The target was an anti-sigma factor antagonist from Actinomycetes.

Target sequence: MELSLSTYDSGDHTVLEVGGEVDVYTAPRLREKLVELVEQGSRHVVVDLSRVEFLDSTGLGVLVGALKRLRAVNGTFGLVCSHERLLKIFRITALDRVFSLYDSVAAATAADGDPKAPGSYGTDADPKAPKA

Starting nanobody, numbered sequentially along the chain: QVQLQESGGGLVQAGGSLRVSCAASGRTFGIISMAWFRQAPGKEREFLAAMGIFGFTDYGDSVRGRFTISRDYAKNSVDLQLDGLRPEDTAVYYCAAVRVRPGQSLLDVEEYWGQGTQVTVSS

A model of the two together, with the target as the first chain:
């Protein structure tokens, strides 16, 4: 399956829905889209990975680059992820402590949800622990 | 197949230090992260530290500031320096690795665990 990208706004968040395959051939399109959102002024970005069918290390590198880009402009970057295998990878690589992981877009965009408890999905059992 | 071998465990007095090492052998091409966990009798396995290929490191809250993960290029190992040890740090310490071949999806990765090394901290 090819890469599909669509965006919409939810309050002050920009949600990027990603579907299909993120690999060396499609990752440049994902990177370009994420760069574009920040250049156009998005500061609170949520990437929804729920429909991703394939994600390689190139695609993961694009997501890390986007996180760094959002941090550089004092923004936020969250991931919606329901894949148990991918969540295990985030846990073992410690990326679940770097990315803000959510089980739904509603959780990722909530003003009073758990946006101040990044990594609450994963190995942490205490979601109210302060951020490092 | 990847084999992980932990070493460096032992008995140490409270306040002391140990260095545990994790050497990976076999088909190690494609390892994207290595991590340390521990498990004490009757407790769940606890995350301690991780080092990934993107330059990120992180630590569990109970050990932040006391433990340091590093790569030893001379020994080709990923090490965990354990400082300020307390009796509650007594556990079997495990190394884990995640391997992804080029072109392989992260949804289908290989994970590997070592057999563990015992750390015992006496009061």
């Amino acid at each position: 399956m090819e890469l599909s990208l669509s965006t919409y706004d939810s309050g002050d968040h920009t949600v990027l829905e990603v579907g299909g395959e993120v690999d060396v051939y499609t990752a440049p399109r994902l990177r370009e889209k994420l760069v574009e959102l920040v250049e156009q002024g998005s500061r609170h970005v949520v990437v929804d990975l729920s429909r991703v069918e394939f994600l390689d290390s190139t695609g993961l590198g694009v997501l890390v680059g986007a996180l760094k880009r959002l941090r550089a402009v004092n923004g936020t970057f969250g991931l919606v992820c329901s894949h148990e295998r991918l969540l295990k990878i985030f846990r073992i690589t410690a990326l679940d402590r770097v990315f803000s992981l959510y089980d739904s877009v509603a959780a990722a965009t909530a003003a009073d949800g758990d946006p101040k408890a990044p990594g609450s999905y994963g190995t942490d059992a205490d979601p109210k622990a302060p951020k490092a | 197949q990847v084999q992980l071998q932990e070493s460096g465990g032992g008995l140490v007095q409270a306040g002391g230090s140990l260095r545990v090492s994790c050497a990976a052998s076999g088909r190690t091409f494609g390892i994207i992260s290595m991590a340390w966990f521990r498990q004490a009798p009757g407790k769940e396995r606890e995350f301690l530290a991780a080092m990934g290929i993107f330059g990120f490191t992180d630590y569990g809250d109970s050990v932040r500031g006391r433990f340091t993960i590093s790569r030893d290029y001379a020994k080709n190992s990923v090490d965990l320096q354990l400082d300020g040890l307390r009796p509650e740090d007594t556990a079997v310490y495990y190394c884990a690795a995640v391997r992804v071949r080029p072109g392989q999806s992260l949804l289908d990765v290989e994970e590997y665990w070592g057999q563990g090394t015992q750390v015992t901290v006496s009061s």

All structures and binding outcomes here are predictions, with no experimental measurements behind them.

The F56V mutant's predicted binding paralleled that of the starting nanobody, which remained the current lead. In CDR2, Phe56 had rested against the target's Val64 and Val98, whereas the smaller valine reached only Val98 in a shifted pose. The aromatic ring appeared dispensable.

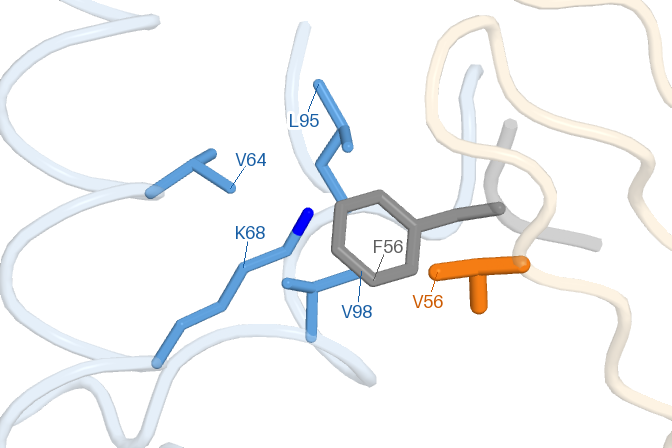
F56V near target Val64 and Val98, with the old side chain in gray, the new one in orange and target residues in blue. Throughout, dashed lines are the polar contacts of just the one model drawn; the text goes by what most predictions agree on, which may be fewer bonds.

In a word, the prediction for D58L with L107Y was neutral, and neither was kept. In CDR2, Leu58 traded the aspartate's salt bridge with target Arg97 for nonpolar contact with target Ala94 and Val98. In CDR3, Tyr107 preserved the leucine's contacts with target Glu53, His83, Arg85 and Leu86 and added a hydrogen bond to the backbone of target Val52. The pose moved, and gains and losses may have cancelled.

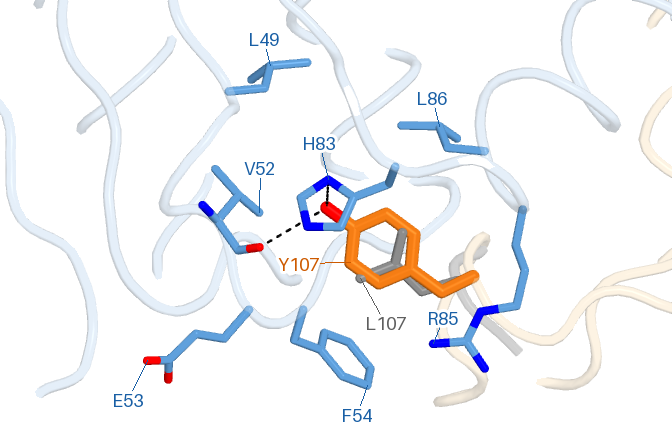
L107Y with target Val52, Glu53, His83, Arg85 and Leu86.

The mutant carrying A50Y and F56Q was predicted to be a weaker binder than the current lead. It could not be docked reliably, so its contacts were unknown. Ala50 in CDR2 had sat at the fringe of target Ile92, Thr93 and Ala94, where a tyrosine might not fit, while Gln56 put a polar group where phenylalanine had met two target valines. Either could have been responsible.

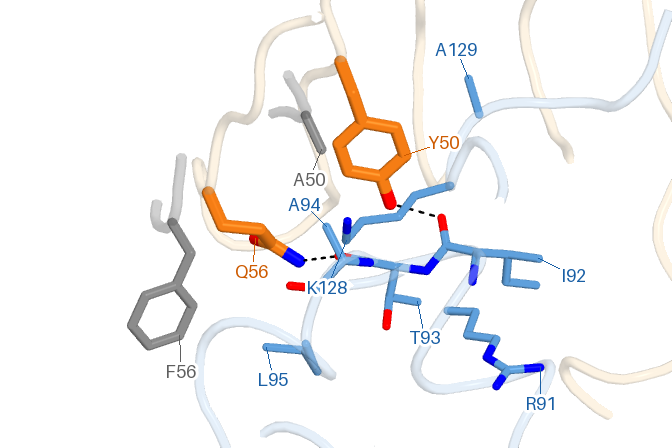
A50Y and F56Q near target Ile92, Thr93, Ala94 and Leu95.

S33K with L107Y underperformed the current lead in predicted binding, and its placement on the target was uncertain. Ser33 in CDR1 had lain against target Thr93, possibly with too little room for a long, charged lysine. Tyr107 had already appeared in a neutral mutant, which cast suspicion on Lys33 without isolating it.

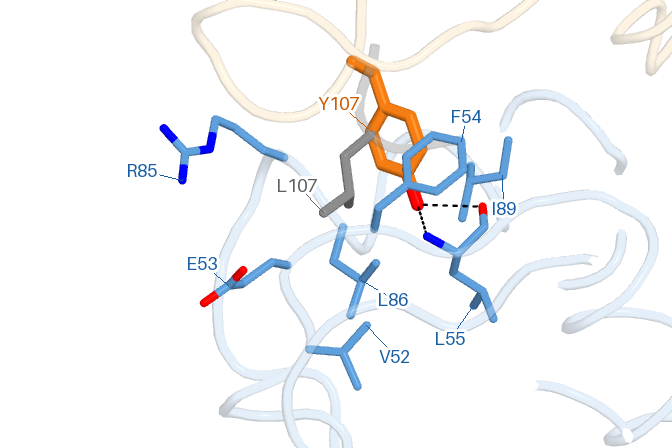
L107Y near target Glu53, Arg85 and Leu86.

For S33Y with S105R, the computed verdict was worse, again without a trustworthy pose. Both mutations replaced a small interface serine with a bulky residue. Ser33 had met target Thr93, while Ser105 in CDR3 had touched target Phe54 and hydrogen-bonded to the backbone of target Leu55. Crowding at either site was plausible.

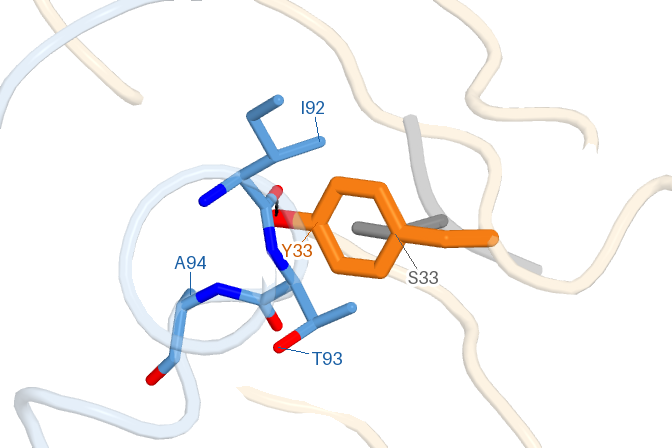
S33Y beside target Ile92, Thr93 and Ala94.

The V100L and L106M mutant was predicted to bind more strongly and became the current lead. In CDR3, Val100 had made no lasting contact, but the longer leucine reached target Ser57. Met106 retained the backbone hydrogen bond to target Leu55 and the contacts with Leu55 and Leu60, exchanging target Leu86 for Ile89 and Phe90. Its flexible side chain may have fitted this hydrophobic patch better than branched leucine. The binder's Val109 also gained a backbone hydrogen bond to target Arg85. The two mutations' contributions could not be separated.

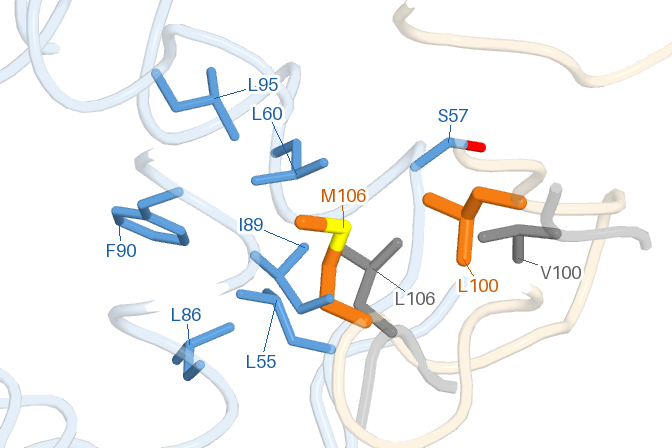
V100L and L106M with target Leu55, Ser57, Leu60, Ile89 and Phe90.

The I53V mutant matched the current lead in modelled binding and was set aside. Like isoleucine, the shorter CDR2 residue contacted target Leu95, and it added a main-chain hydrogen bond with target Thr93. Meanwhile the binder's Met106 lost target Ile89, perhaps offsetting the gain.

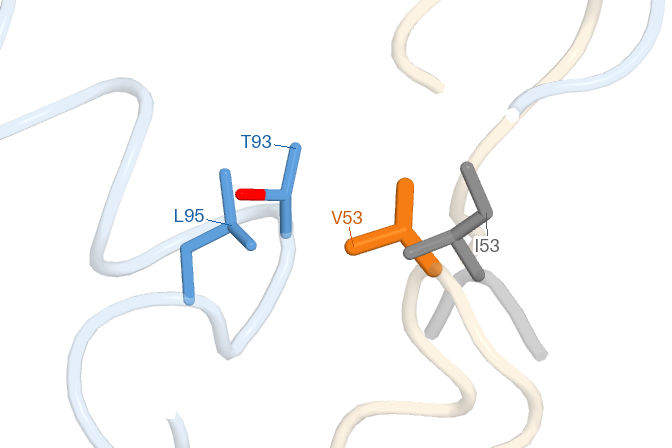
I53V with target Thr93 and Leu95, the old binder overlaid on the new pose.

L100F with Q104E came out worse in the prediction, and no dependable complex emerged. Leu100 had touched target Ser57, and Gln104, also in CDR3, had skirted target Phe54, Leu55 and Asp56. The phenylalanine may have been too large, or the glutamate may have been repelled by that aspartate.

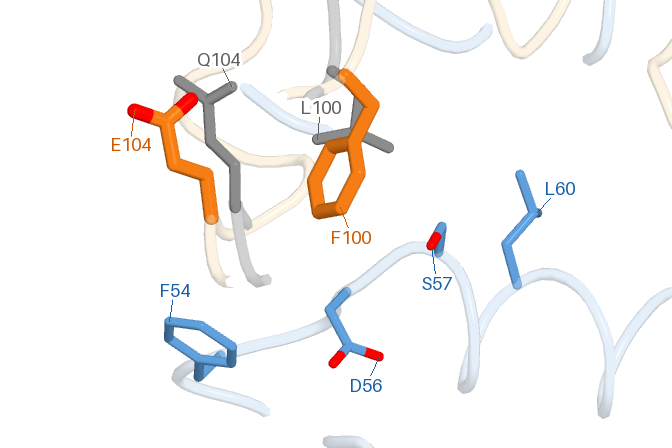
L100F and Q104E near target Phe54, Asp56, Ser57 and Leu60.

The S33G and D58S mutant was predicted to be a far stronger binder and became the current lead. Gly33 gave up the serine's hydrogen bond to the backbone of target Ile92 and only grazed Ile92 and Thr93. Ser58 lost the salt bridge with target Arg97 but still lay against that residue, and against target Ala94. As the pose shifted, the binder's Ala35 met target Ile92, although its Ile53, Val98 and Met106 each lost a contact. The contacts alone did not explain so large a gain; smaller side chains may have let the surfaces settle together more comfortably.

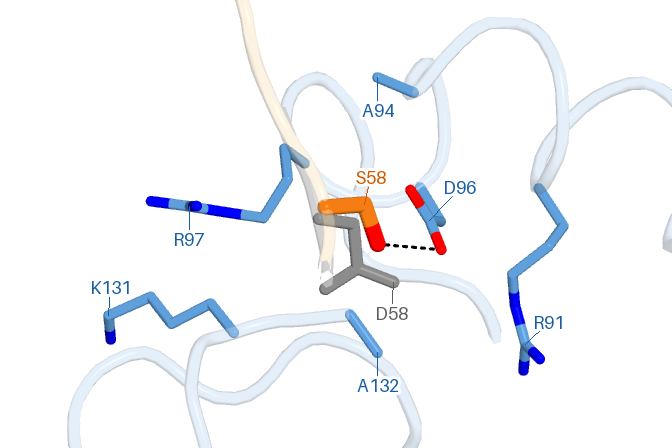
D58S near target Ala94 and Arg97, the old binder overlaid on the new pose.

The A35Y and G52S mutant fell short of the current lead in predicted binding. Tyr35 in CDR1 touched target Ile92, as alanine had. In CDR2, Gly52 had only brushed target Thr93 and Ala94, whereas serine formed a backbone hydrogen bond with Thr93 and contacted target Ala94 and Leu95. These additions did not account for the decline, though the shifted pose suggested that extra bulk disturbed the fit.

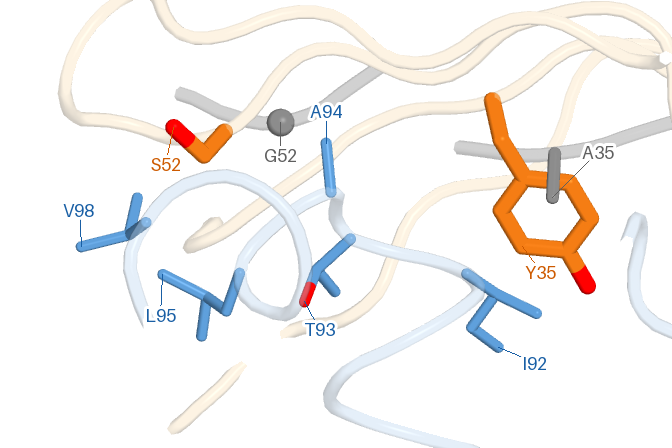
A35Y and G52S with target Ile92, Thr93, Ala94 and Leu95.

Y59V with D108Y was, in a word, worse by prediction. Neither tyrosine nor valine at CDR2 position 59 held a consistent target contact. In CDR3, Asp108 had been at the edge of target Arg85, and tyrosine stayed peripheral to Arg85 and Glu53. The contacts offered little explanation, although removing a negative charge near the arginine might have mattered.

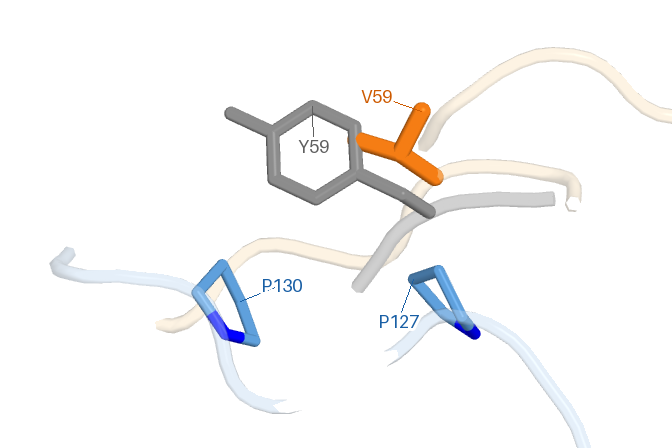
Y59V with target Pro127 and Pro130.

The E111I mutant was predicted to be a stronger binder and became the current lead. In CDR3, Glu111 had formed a salt bridge with target Lys88. Isoleucine instead nestled against Lys88, Ile89 and Ile92 on that target helix. With the accompanying shift, the binder's Val98 regained target Thr93 and its Met106 regained target Ile89. This single mutation suggested that hydrophobic contact here was worth more than an ion pair, which must compete with water.

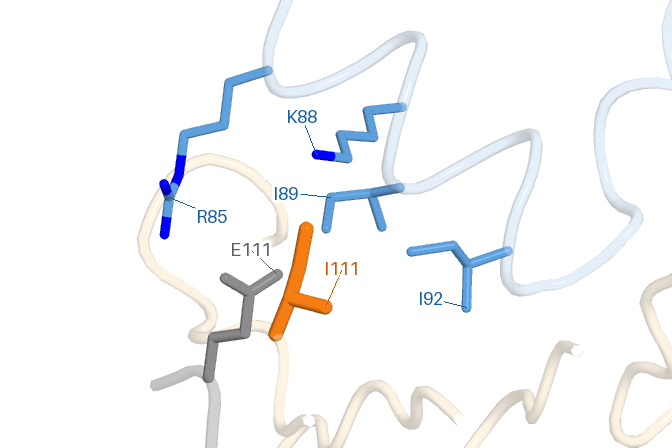
E111I against target Lys88, Ile89 and Ile92.

T57S with S105R underperformed the current lead by a wide margin in modelled binding. The binder's position 57, in CDR2, remained marginal to target Ala94 and Arg97. Arg105 still touched target Phe54 but lacked the serine's hydrogen bond to the Leu55 backbone. The binder's Val98, Met106 and Ile111 all lost target Ile89, despite some new contacts elsewhere. Arginine disturbing CDR3 seemed the likelier cause, consistent with the earlier S105R mutant, though it was not tested alone.

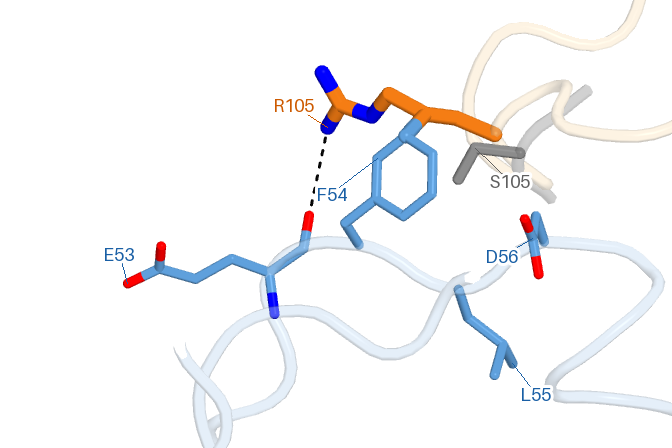
S105R beside target Phe54, Leu55 and Asp56.

The double reversion G33S and M106L was predicted to be worse. Ser33 recovered its hydrogen bond to the backbone of target Ile92 and its contact with target Thr93. Leu106 kept target Leu55 and Leu86 and picked up Leu60, but missed the methionine's Ile89 and Phe90. In the shifted pose, the binder's Val98 and Ile111 also left target Ile89, and Ile111 left Lys88. The restored hydrogen bond apparently could not make up for these losses.

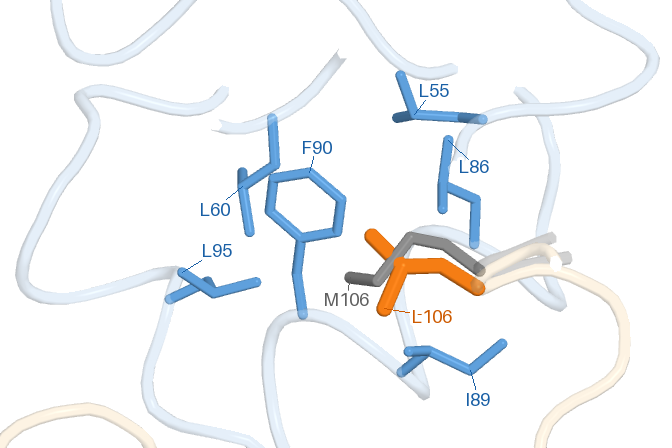
M106L among target Leu55, Leu60, Leu86, Ile89 and Phe90.

G52S alone gave a weaker predicted binder than the current lead. Where glycine had made only glancing contact, serine again hydrogen-bonded through its backbone to target Thr93 and touched target Ala94, and the pose again moved. The contacts did not explain the loss, but both Ser52 mutants were consistent with a need for glycine's small size or backbone freedom.

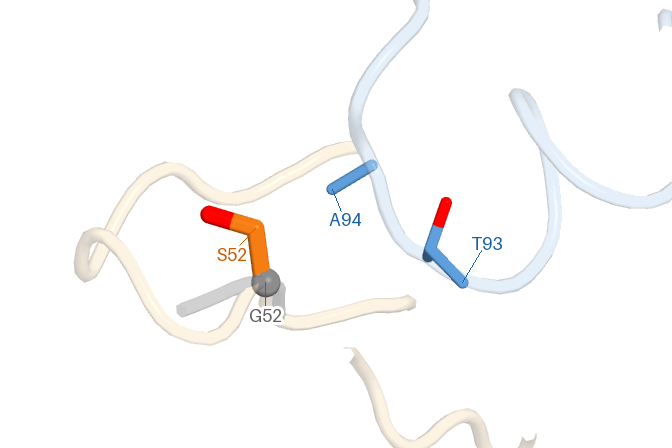
G52S beside target Thr93 and Ala94, the old binder overlaid on the new pose.

The G33I and I111F mutant trailed far behind the current lead in predicted binding. Ile33 pressed against target Thr93 and Leu95, filling space that glycine had left open. Phe111 kept target Ile92 but lost Lys88 and Ile89. The pose shifted, bringing the binder's Phe54 onto target Leu60 and Gly61, while its Ile32 lost target Thr93 and its Ala35 and Phe37 lost target Ile92. Either larger side chain could have pried the surfaces apart.

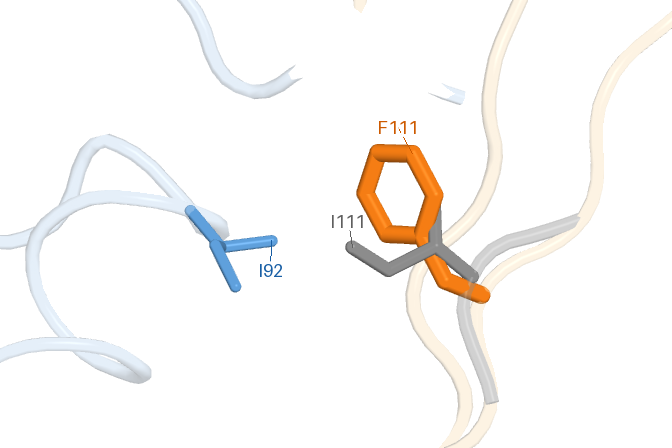
I111F beside target Ile92, the old binder overlaid on the new pose.

The computed verdict on F56M was neutral, and it was not kept. Phe56 had leaned on target Val98, whereas methionine only skimmed target Ala94 and Val98, and the binder's Met106 lost target Ile89. As with F56V, the ring seemed to contribute little.

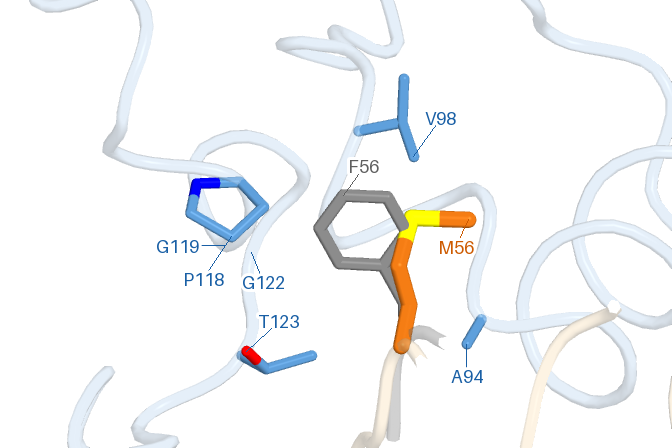
F56M near target Ala94 and Val98.

The M34A mutant was no different from the current lead in predicted binding and was also left behind. Met34 in CDR1 had hardly reached target Ile92, while alanine made a backbone hydrogen bond with it. The shifted pose brought the binder's Arg45 and Trp113 against target Pro130, with no evident benefit.

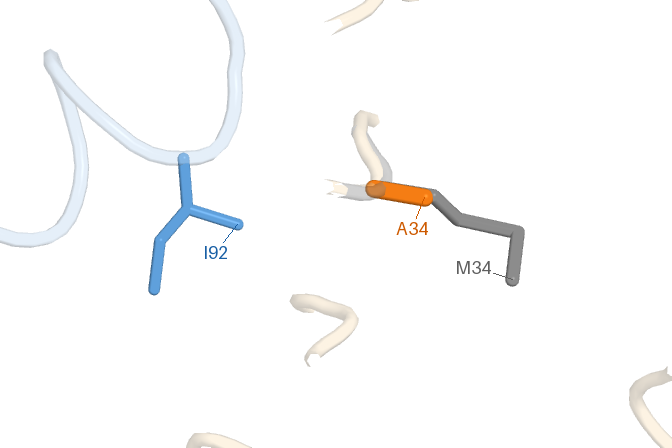
M34A beside target Ile92, the old binder overlaid on the new pose.

The best design overall carried S33G, D58S, V100L, L106M and E111I. Its interface was modelled with confidence, and its predicted binding was far better than that of the starting nanobody.

Final sequence: QVQLQESGGGLVQAGGSLRVSCAASGRTFGIIGMAWFRQAPGKEREFLAAMGIFGFTSYGDSVRGRFTISRDYAKNSVDLQLDGLRPEDTAVYYCAAVRLRPGQSMLDVEIYWGQGTQVTVSS

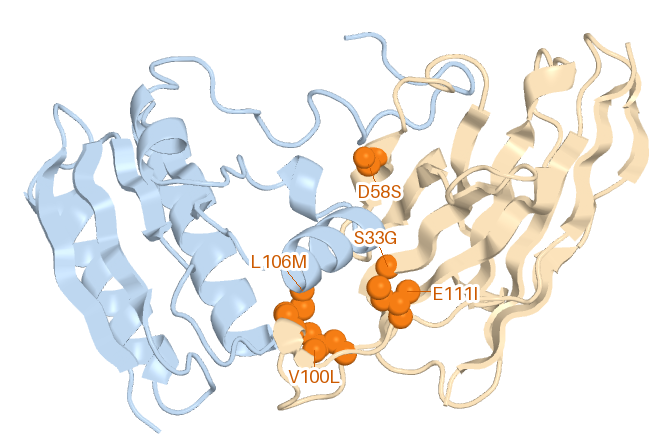
The final complex, with the target in pale blue, the binder in pale orange and side chains that differ from the start as orange spheres.

The predictions favored a binder that covered the target's hydrophobic surface around Leu55, Leu86, Ile89, Phe90 and Ile92. CDR3 carried much of this interface, with flexible Met106 reaching into the patch, aliphatic Val98, Val109 and Ile111 gathering around target Ile89, Leu107 against target Leu86, and Leu100 at target Ser57. Hydrogen bonds anchored the loop, from small, polar Ser105 and the Met106 backbone to target Leu55, and from the Leu107 and Val109 backbones to target Arg85. The binder's Ala35, Phe37 and Ala50 added nonpolar contact with target Ile92.

Opposite target Ile92 to Ala94, the predictions favored small binder residues: glycine at 33 and 52, alanine at 35 and 50, and serine at 58. Position 56 tolerated several nonpolar side chains, and the salt bridges to target Lys88 and Arg97 were both dispensable. The changes to avoid were bulk at those small positions, arginine at 105 and phenylalanine at 100 or 111, although only G52S among them was tested alone. An added hydrogen bond did not by itself signal better predicted binding.